Designing a minibinder for a DUF2490 domain-containing protein

How can a helix fit a surface where greasy leucines and prolines lie beside hydroxyl groups and positive charges? That is the problem posed by a patch of strands and loops on our target, a DUF2490 domain-containing protein from Legionellaceae. All structures and binding outcomes here are computed, not measured.

Target: MIKFGWILLFFSACIVTAECATQHDMQSWLNVTAIGSFQRQDKIASRVKYWLEGQERFGDDSTRFTQTLLRPGIGYALTANTSLWLGYAWVHTGRPLAIRTFAENRIWQQLLWVKTSRYLTLTSRTRMEQRFLENNPKTAYRARQLIKLSLPLPAYIQLSLVSSDELFWHKNNFVGKNSQGFDQNRFFIGLGYKINSTVTTEVGYMNQYIRRFGVPNFLANILSINVFLYL

Starting binder, 87 residues: SPKEDFLREARAFRREMDDADWDDDDARLEAAGFGLYAFLFVPLYYDDGPEGRRMQRLSLRMVAAAAAGDKERYLRLFDRYLEIAAS

Predicted structure:
């Protein structure tokens, strides 16, 4: 009935209040994500899509490599607006998020919905992850939900105002007794620029809040730079 | 001018919405999108003042009306927005 109204309410409801003690950081995140189809000439293969994502995140006031992420995936277009995805990710994490560096492997499943109109592009991305953390025998099961808006600016339609929110939730206790539940929130606001039909960039501010146990929670203020390739 | 271009576009969209079937989610999404577009118009072409603030409130109420599926209210708010924008 009012699916659009619930998406707007989701943005409002996902604002997270600060906890008592919180570690702060200023970071820079670089992201390149390519999304394309395998065979444009074959009707069946043209529905099969690929996802290739690489990220580099600089922490400790942007002075060191904090996280590297590589995320390949394969998807299938169910409709013009809806696709299902299965993939893998490798993540390497260091300071200030971790005293000792560690690696993580993920298997992920994703439902992606994108609706574009004259005055609005709306994205809903639901992702389920199985996280295999180095030196942790328990698998972490995590759900995450992203809502993203892209709004063209009057009089300069190659520019857009872009905002998104993503909520992360663990389904189980994979470390300690209380790791189940809220994991993190990411709020983004920035500008998008459509360079051409293949390349879109987005640059802006992201606020990342991570709930942690045994150490203070973590709040990052991030300069986020994103390049999207639609192949 | 950019203001004249916006007003032309806004009036055309207003006429389009008269005939829109709001049982269709696509129509309501377009209406909500235009509400946000009209909201963004204000800080680009109006100084901080009572007219601009009123237009911003009207455009956000248009978004809320579109989300609620209330076509009559949406159109009333749109007409009030246009009266201020044209003055």
């Amino acid at each position: 009935m009012i699916k659009f109204g619930w998406i707007l309410l989701f943005f409002s409801a996902c604002i997270v209040t600060a906890e008592c003690a919180t570690q702060h950081d200023m970071q820079s995140w670089l992201n390149v994500t390519a999304i394309g189809s395998f065979q444009r000439q074959d009707k069946i293969a043209s529905r099969v899509k690929y996802w290739l994502e690489g990220q580099e995140r600089f922490g400790d006031d942007s002075t060191r490599f904090t996280q590297t992420l590589l995320r390949p995936g394969i998807g299938y277009a169910l409709t013009a607006n809806t696709s299902l995805w299965l993939g893998y990710a490798w993540v390497h994490t260091g300071r200030p998020l971790a005293i000792r560096t560690f690696a993580e492997n993920r298997i992920w499943q994703q439902l992606l919905w994108v609706k574009t109109s004259r005055y609005l592009t709306l994205t809903s991305r639901t992702r389920m992850e199985q996280r295999f953390l180095e030196n942790n025998p328990k698998t972490a099961y995590r759900a995450r939900q992203l809502i993203k808006l892209s709004l063209p600016l009057p009089a300069y339609i190659q520019l857009s105002l872009v905002s998104s929110d993503e909520l992360f939730w663990h389904k189980n206790n994979f470390v300690g007794k209380n790791s189940q539940g809220f994991d993190q929130n990411r709020f983004f606001i920035g500008l998008g620029y459509k360079i051409n039909s293949t390349v879109t960039t987005e640059v802006g501010y992201m606020n990342q809040y991570i709930r942690r146990f045994g150490v203070p929670n973590f709040l990052a203020n991030i300069l986020s730079i994103n390049v999207f390739l639609y192949l | 001018s950019p203001k004249e271009d916006f007003l032309r576009e806004a009036r055309a969209f207003r006429r389009e919405m008269d005939d829109a079937d709001w049982d269709d989610d696509d129509a309501r999404l377009e209406a909500a999108g235009f509400g946000l577009y009209a909201f963004l118009f204000v800080p680009l072409y109006y100084d901080d003042g009572p007219e601009g603030r009123r237009m911003q409130r009207l455009s956000l109420r248009m978004v809320a009306a579109a989300a609620a599926g209330d076509k009559e209210r949406y159109l009333r708010l749109f007409d009030r927005y246009l009266e201020i924008a044209a003055s």

Residues numbered above 100 are the target's; the rest are the binder's unless marked otherwise. At the start, the binder's helix 2 supplies most contacts, helix 1 meets R118 and Y119, and helix 3 touches target F4. Each round alters the baseline, the best design so far.

Round 1. Problem: In what direction, if any, would Y37→W move binding? Solution: Downward, by prediction. On helix 2, Y37 rests against Y119, P152 and P154. Tryptophan keeps Y119 and P154 but loses P152, suggesting that the larger ring fits this spot less well. The baseline stays.

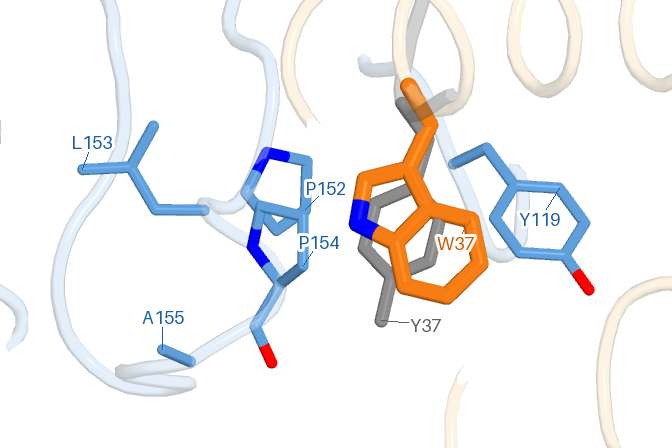
Y37→W near target Y119, P152 and P154, with the old side chain gray, the new one orange and target residues blue. These views use one predicted model apiece and draw its polar contacts as dashes; some don't hold up in repeat predictions, and the text doesn't count them.

Round 2. Problem: With Y37→A and A68→M, would the complex be more or less stable? Solution: Less stable in the model. Alanine only grazes Y119 and P154, while position 68 on helix 3 has no lasting contact before or after. Although F6 gains P154, the missing ring plausibly costs more. Neither change is kept.

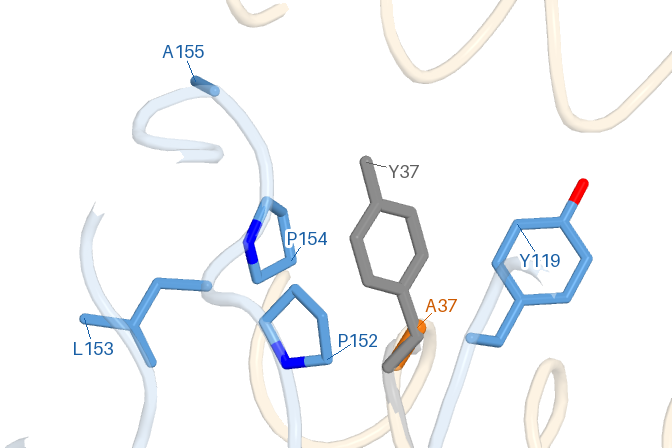
Y37→A beside target Y119, P152 and P154.

Round 3. Problem: How do G33→M and Y37→V alter recognition of the target? Solution: Predicted recognition worsens greatly. G33, on helix 2, lightly touches Y119 and L120 in the baseline. Methionine may crowd them, and valine may fall short of the prolines, but the variant cannot be placed reliably enough to tell. Both are dropped.

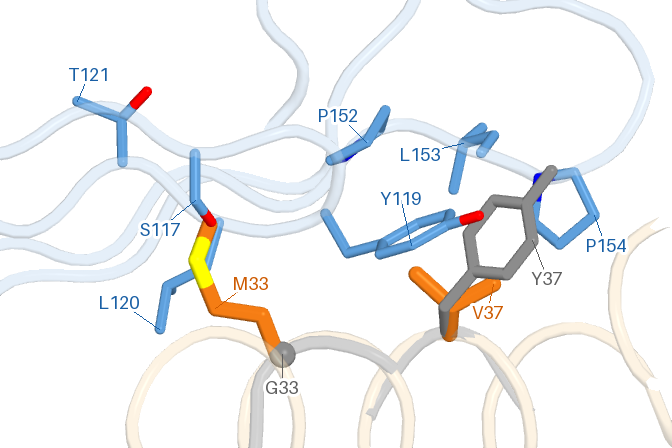
G33→M and Y37→V laid onto the baseline pose, near target Y119, L120, P152 and P154.

Round 4. Problem: Does a variant with F34→Y and L44→Y hold the target as well as before? Solution: No, it is predicted to hold far less well. These helix 2 residues originally meet Y119 and P154, respectively. Added hydroxyls or bulk might disturb that packing, but no trustworthy pose emerges to show how. The baseline stands.

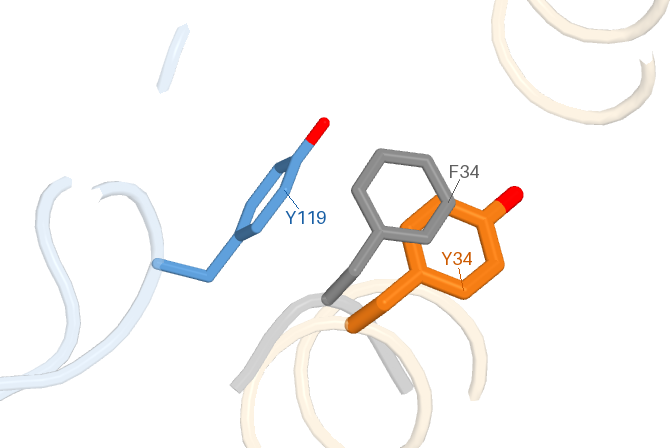
F34→Y beside target Y119.

Round 5. Problem: What would you anticipate from G33→R with A68→V? Solution: A large decline in predicted binding. The binder's placement becomes uncertain. Since A68 has no stable target contact, suspicion falls on the long, positive arginine replacing glycine near K115 and R118, though the pair leaves this unproven. Neither is retained.

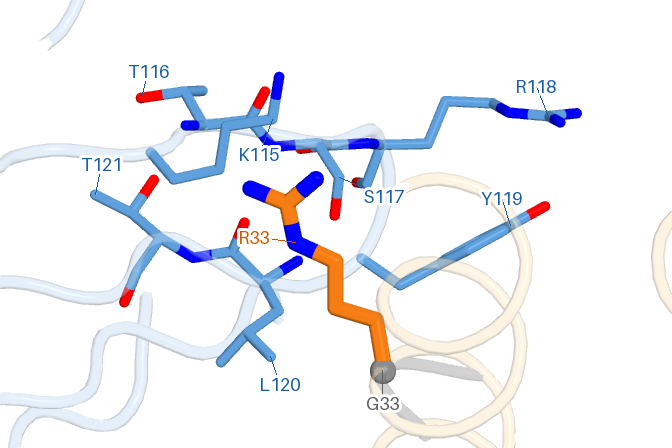
G33→R laid onto the baseline pose, near target K115, R118, Y119 and L120.

Round 6. Problem: Which way, if any, would G33→E move binding? Solution: Downward, the model predicts. Glutamate hydrogen-bonds to S117 and leans on L120, while F6 gains P154 and E30 gains Y119. However, E9 loses its hydrogen bond and packing with Y119, and L29 loses K115. Making room for a side chain here apparently disturbs contacts elsewhere. Glycine stays.

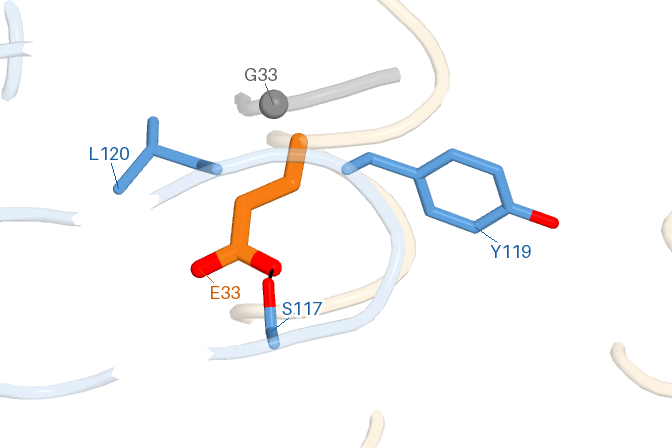
G33→E among target S117, Y119 and L120.

Round 7. Problem: Would E30→D and F41→W, both on helix 2, make the complex more or less stable? Solution: About equally stable, as computed. E30 contacts S117, forms a salt bridge with R118 and hydrogen-bonds to its backbone; the shorter aspartate only hydrogen-bonds to S117. Tryptophan firms up F41's faint contact with P154. Loss and gain may cancel, and the baseline is unchanged.

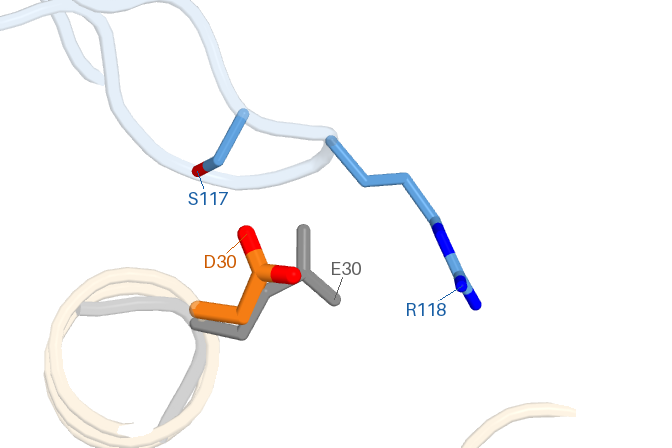
E30→D beside target S117 and R118.

Round 8. Problem: How does L36→F alter recognition? Solution: Predicted recognition improves. Both side chains reach from helix 2 to L151, so no new partner explains the gain. The broader ring probably covers this nonpolar strand residue more fully. F36 enters the baseline.

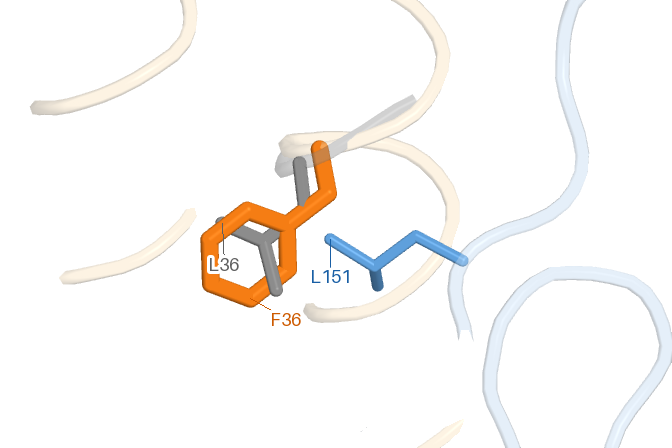
L36→F beside target L151.

Round 9. Problem: With F13→Q and E30→W, does the binder hold on as well? Solution: No, its modelled hold weakens. On helix 1, glutamine keeps Y119 but loses F13's contact with R118. Tryptophan lies against R118 and Y119, giving up S117 and the salt bridge. Poorer pairing with R118 may outweigh new contacts from F36 and V63 to target F4. Both changes are discarded.

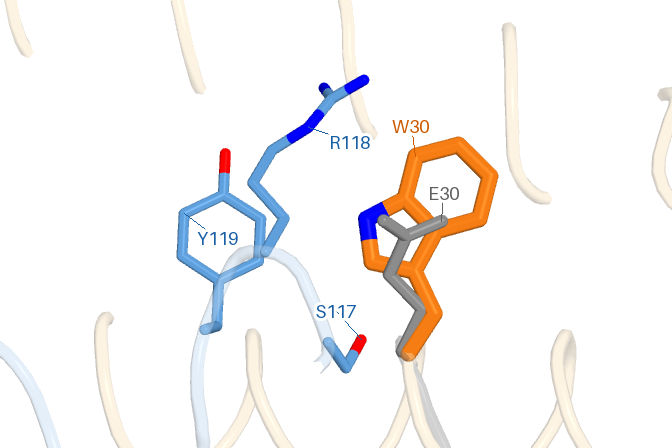
E30→W near target S117, R118 and Y119, with the old binder laid onto the new pose.

Round 10. Problem: What outcome would you expect from E16→Y and G33→F? Solution: A steep decline in computed binding. Tyrosine removes the helix 1 charge that pairs with R118, and phenylalanine adds bulk beside Y119 and L120. Either could hurt, and there is no dependable pose to inspect. The baseline remains.

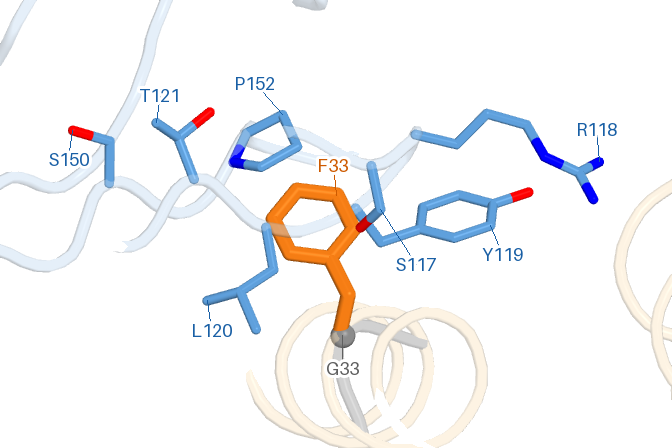
G33→F laid onto the baseline pose, near target S117, Y119, L120 and P152.

Round 11. Problem: In what direction, if any, would E30→P and L44→V move binding? Solution: Downward in the prediction. Proline still touches S117 but cannot form the R118 salt bridge, and it may strain helix 2. The shorter valine loses P154. Both losses could contribute, and neither change is kept.

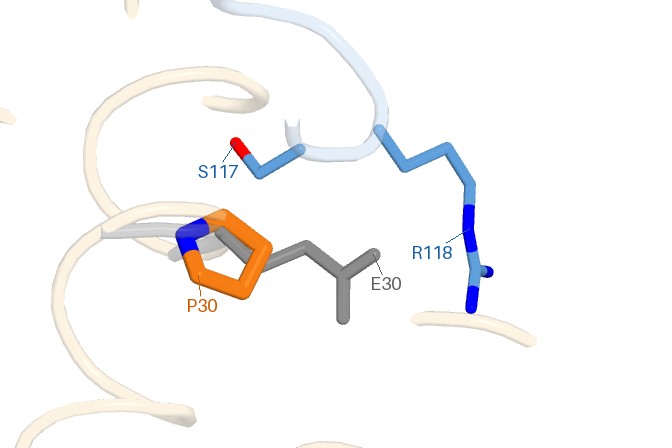
E30→P near target S117 and R118, with the old binder laid onto the new pose.

Round 12. Problem: If A32→V and Y45→H went into helix 2, would the complex be more or less stable? Solution: More stable, by prediction. A32 has no persistent contact in this baseline, and valine just brushes L120. Histidine trades Y45's packing against A155 for light contact with P154 and A155, while L44 loses P154. These contacts do not explain the gain. Both changes carry forward.

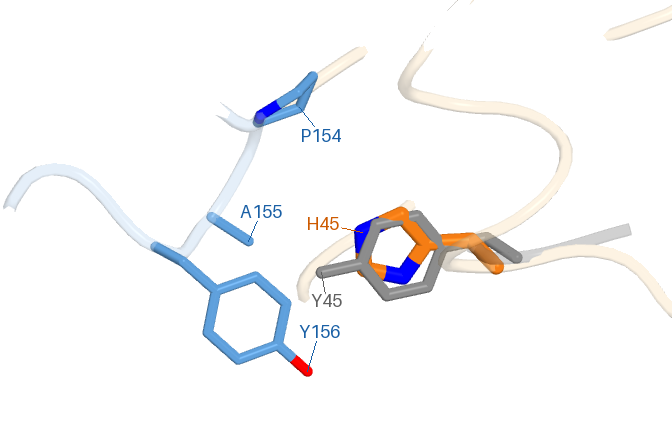
Y45→H beside target P154, A155 and Y156.

Round 13. Problem: How do A27→V and L29→F, on helix 2, alter recognition? Solution: Recognition improves in the model. Neither residue at 27 engages the target steadily. Phenylalanine keeps leucine's contacts with K115 and L120 and adds T116, S117 and L122. A flat ring spreading across the strands is the likely reason, though it is not tested alone. Both join the baseline.

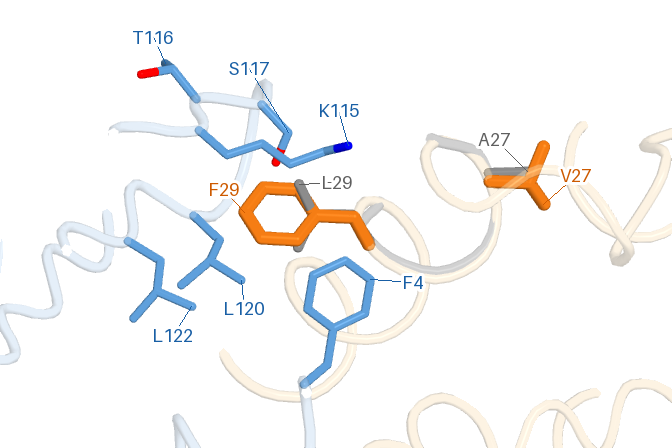
L29→F and A27→V with target K115, T116, S117, L120 and L122, the old binder laid onto the new pose.

Round 14. Problem: Does the variant with Q56→K and A67→I hold on as well as before? Solution: Yes, about as well, as predicted. Neither helix 3 position makes a lasting target contact in the baseline or the variant, which probably explains the indifference. The baseline stays.

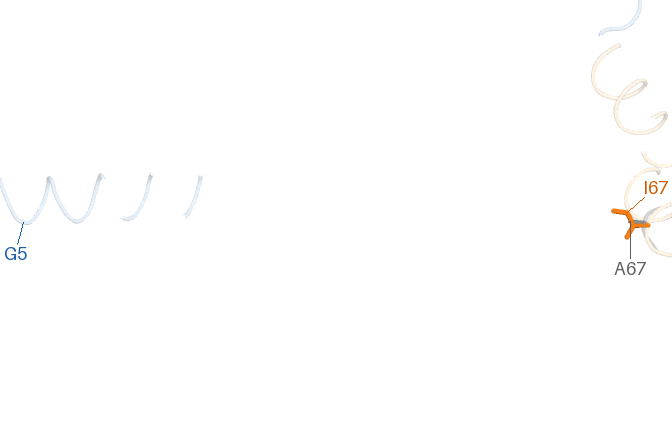
A67→I near target G5.

Round 15. Problem: What would you anticipate from F29→D with G33→D? Solution: A large fall in predicted binding. D29 keeps only K115. D33 forms a salt bridge with K115, hydrogen-bonds to S117 and presses against Y119 and L120, but the binder shifts. P2 and H45 gain Y156 and F6 gains P154, while D26 loses its K115 salt bridge and packing lapses between E9 and Y119 and between E30 and S117. The new contacts seem unable to repay the lost ring and displaced fit. Neither change is kept.

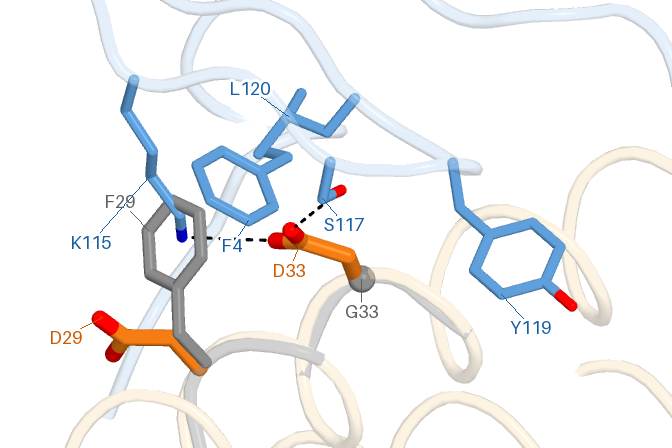
F29→D and G33→D near target K115, S117, Y119 and L120, with the old binder laid onto the new pose.

The best design comes from round 13 and is predicted to bind far better than the start. It carries A27→V, L29→F, A32→V, L36→F and Y45→H.

Final binder: SPKEDFLREARAFRREMDDADWDDDDVRFEAVGFGFYAFLFVPLHYDDGPEGRRMQRLSLRMVAAAAAGDKERYLRLFDRYLEIAAS

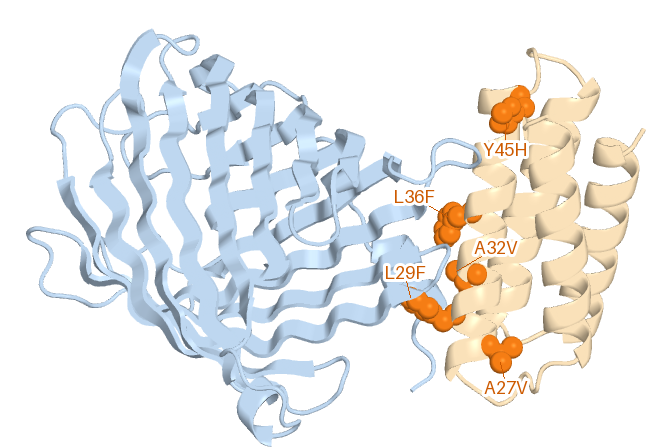
The final complex, with the target pale blue, the binder pale orange and side chains that differ from the start as orange spheres.

What does this target want? The predictions favor an aromatic, largely nonpolar face on helix 2: F29 across the strands around L120, F36 against L151, and Y37 against Y119, P152 and P154. Of the retained changes, only L36→F is shown to help by itself. F13 and F34 add packing at Y119, while L40, F41 and L44 cover P154. Acidic side chains meet the polar groups, with E9 at Y119, D26 at K115, and E16 and E30 at R118.

The predictions also favor keeping glycine at 33, since every variant replacing it fares worse, even when new hydrogen bonds form. They discourage tryptophan at 37 and, on the weaker evidence of paired changes, small residues at 37, aspartate at 29 and loss of the negative charge at 30. An added contact seems useful only when the surrounding fit survives.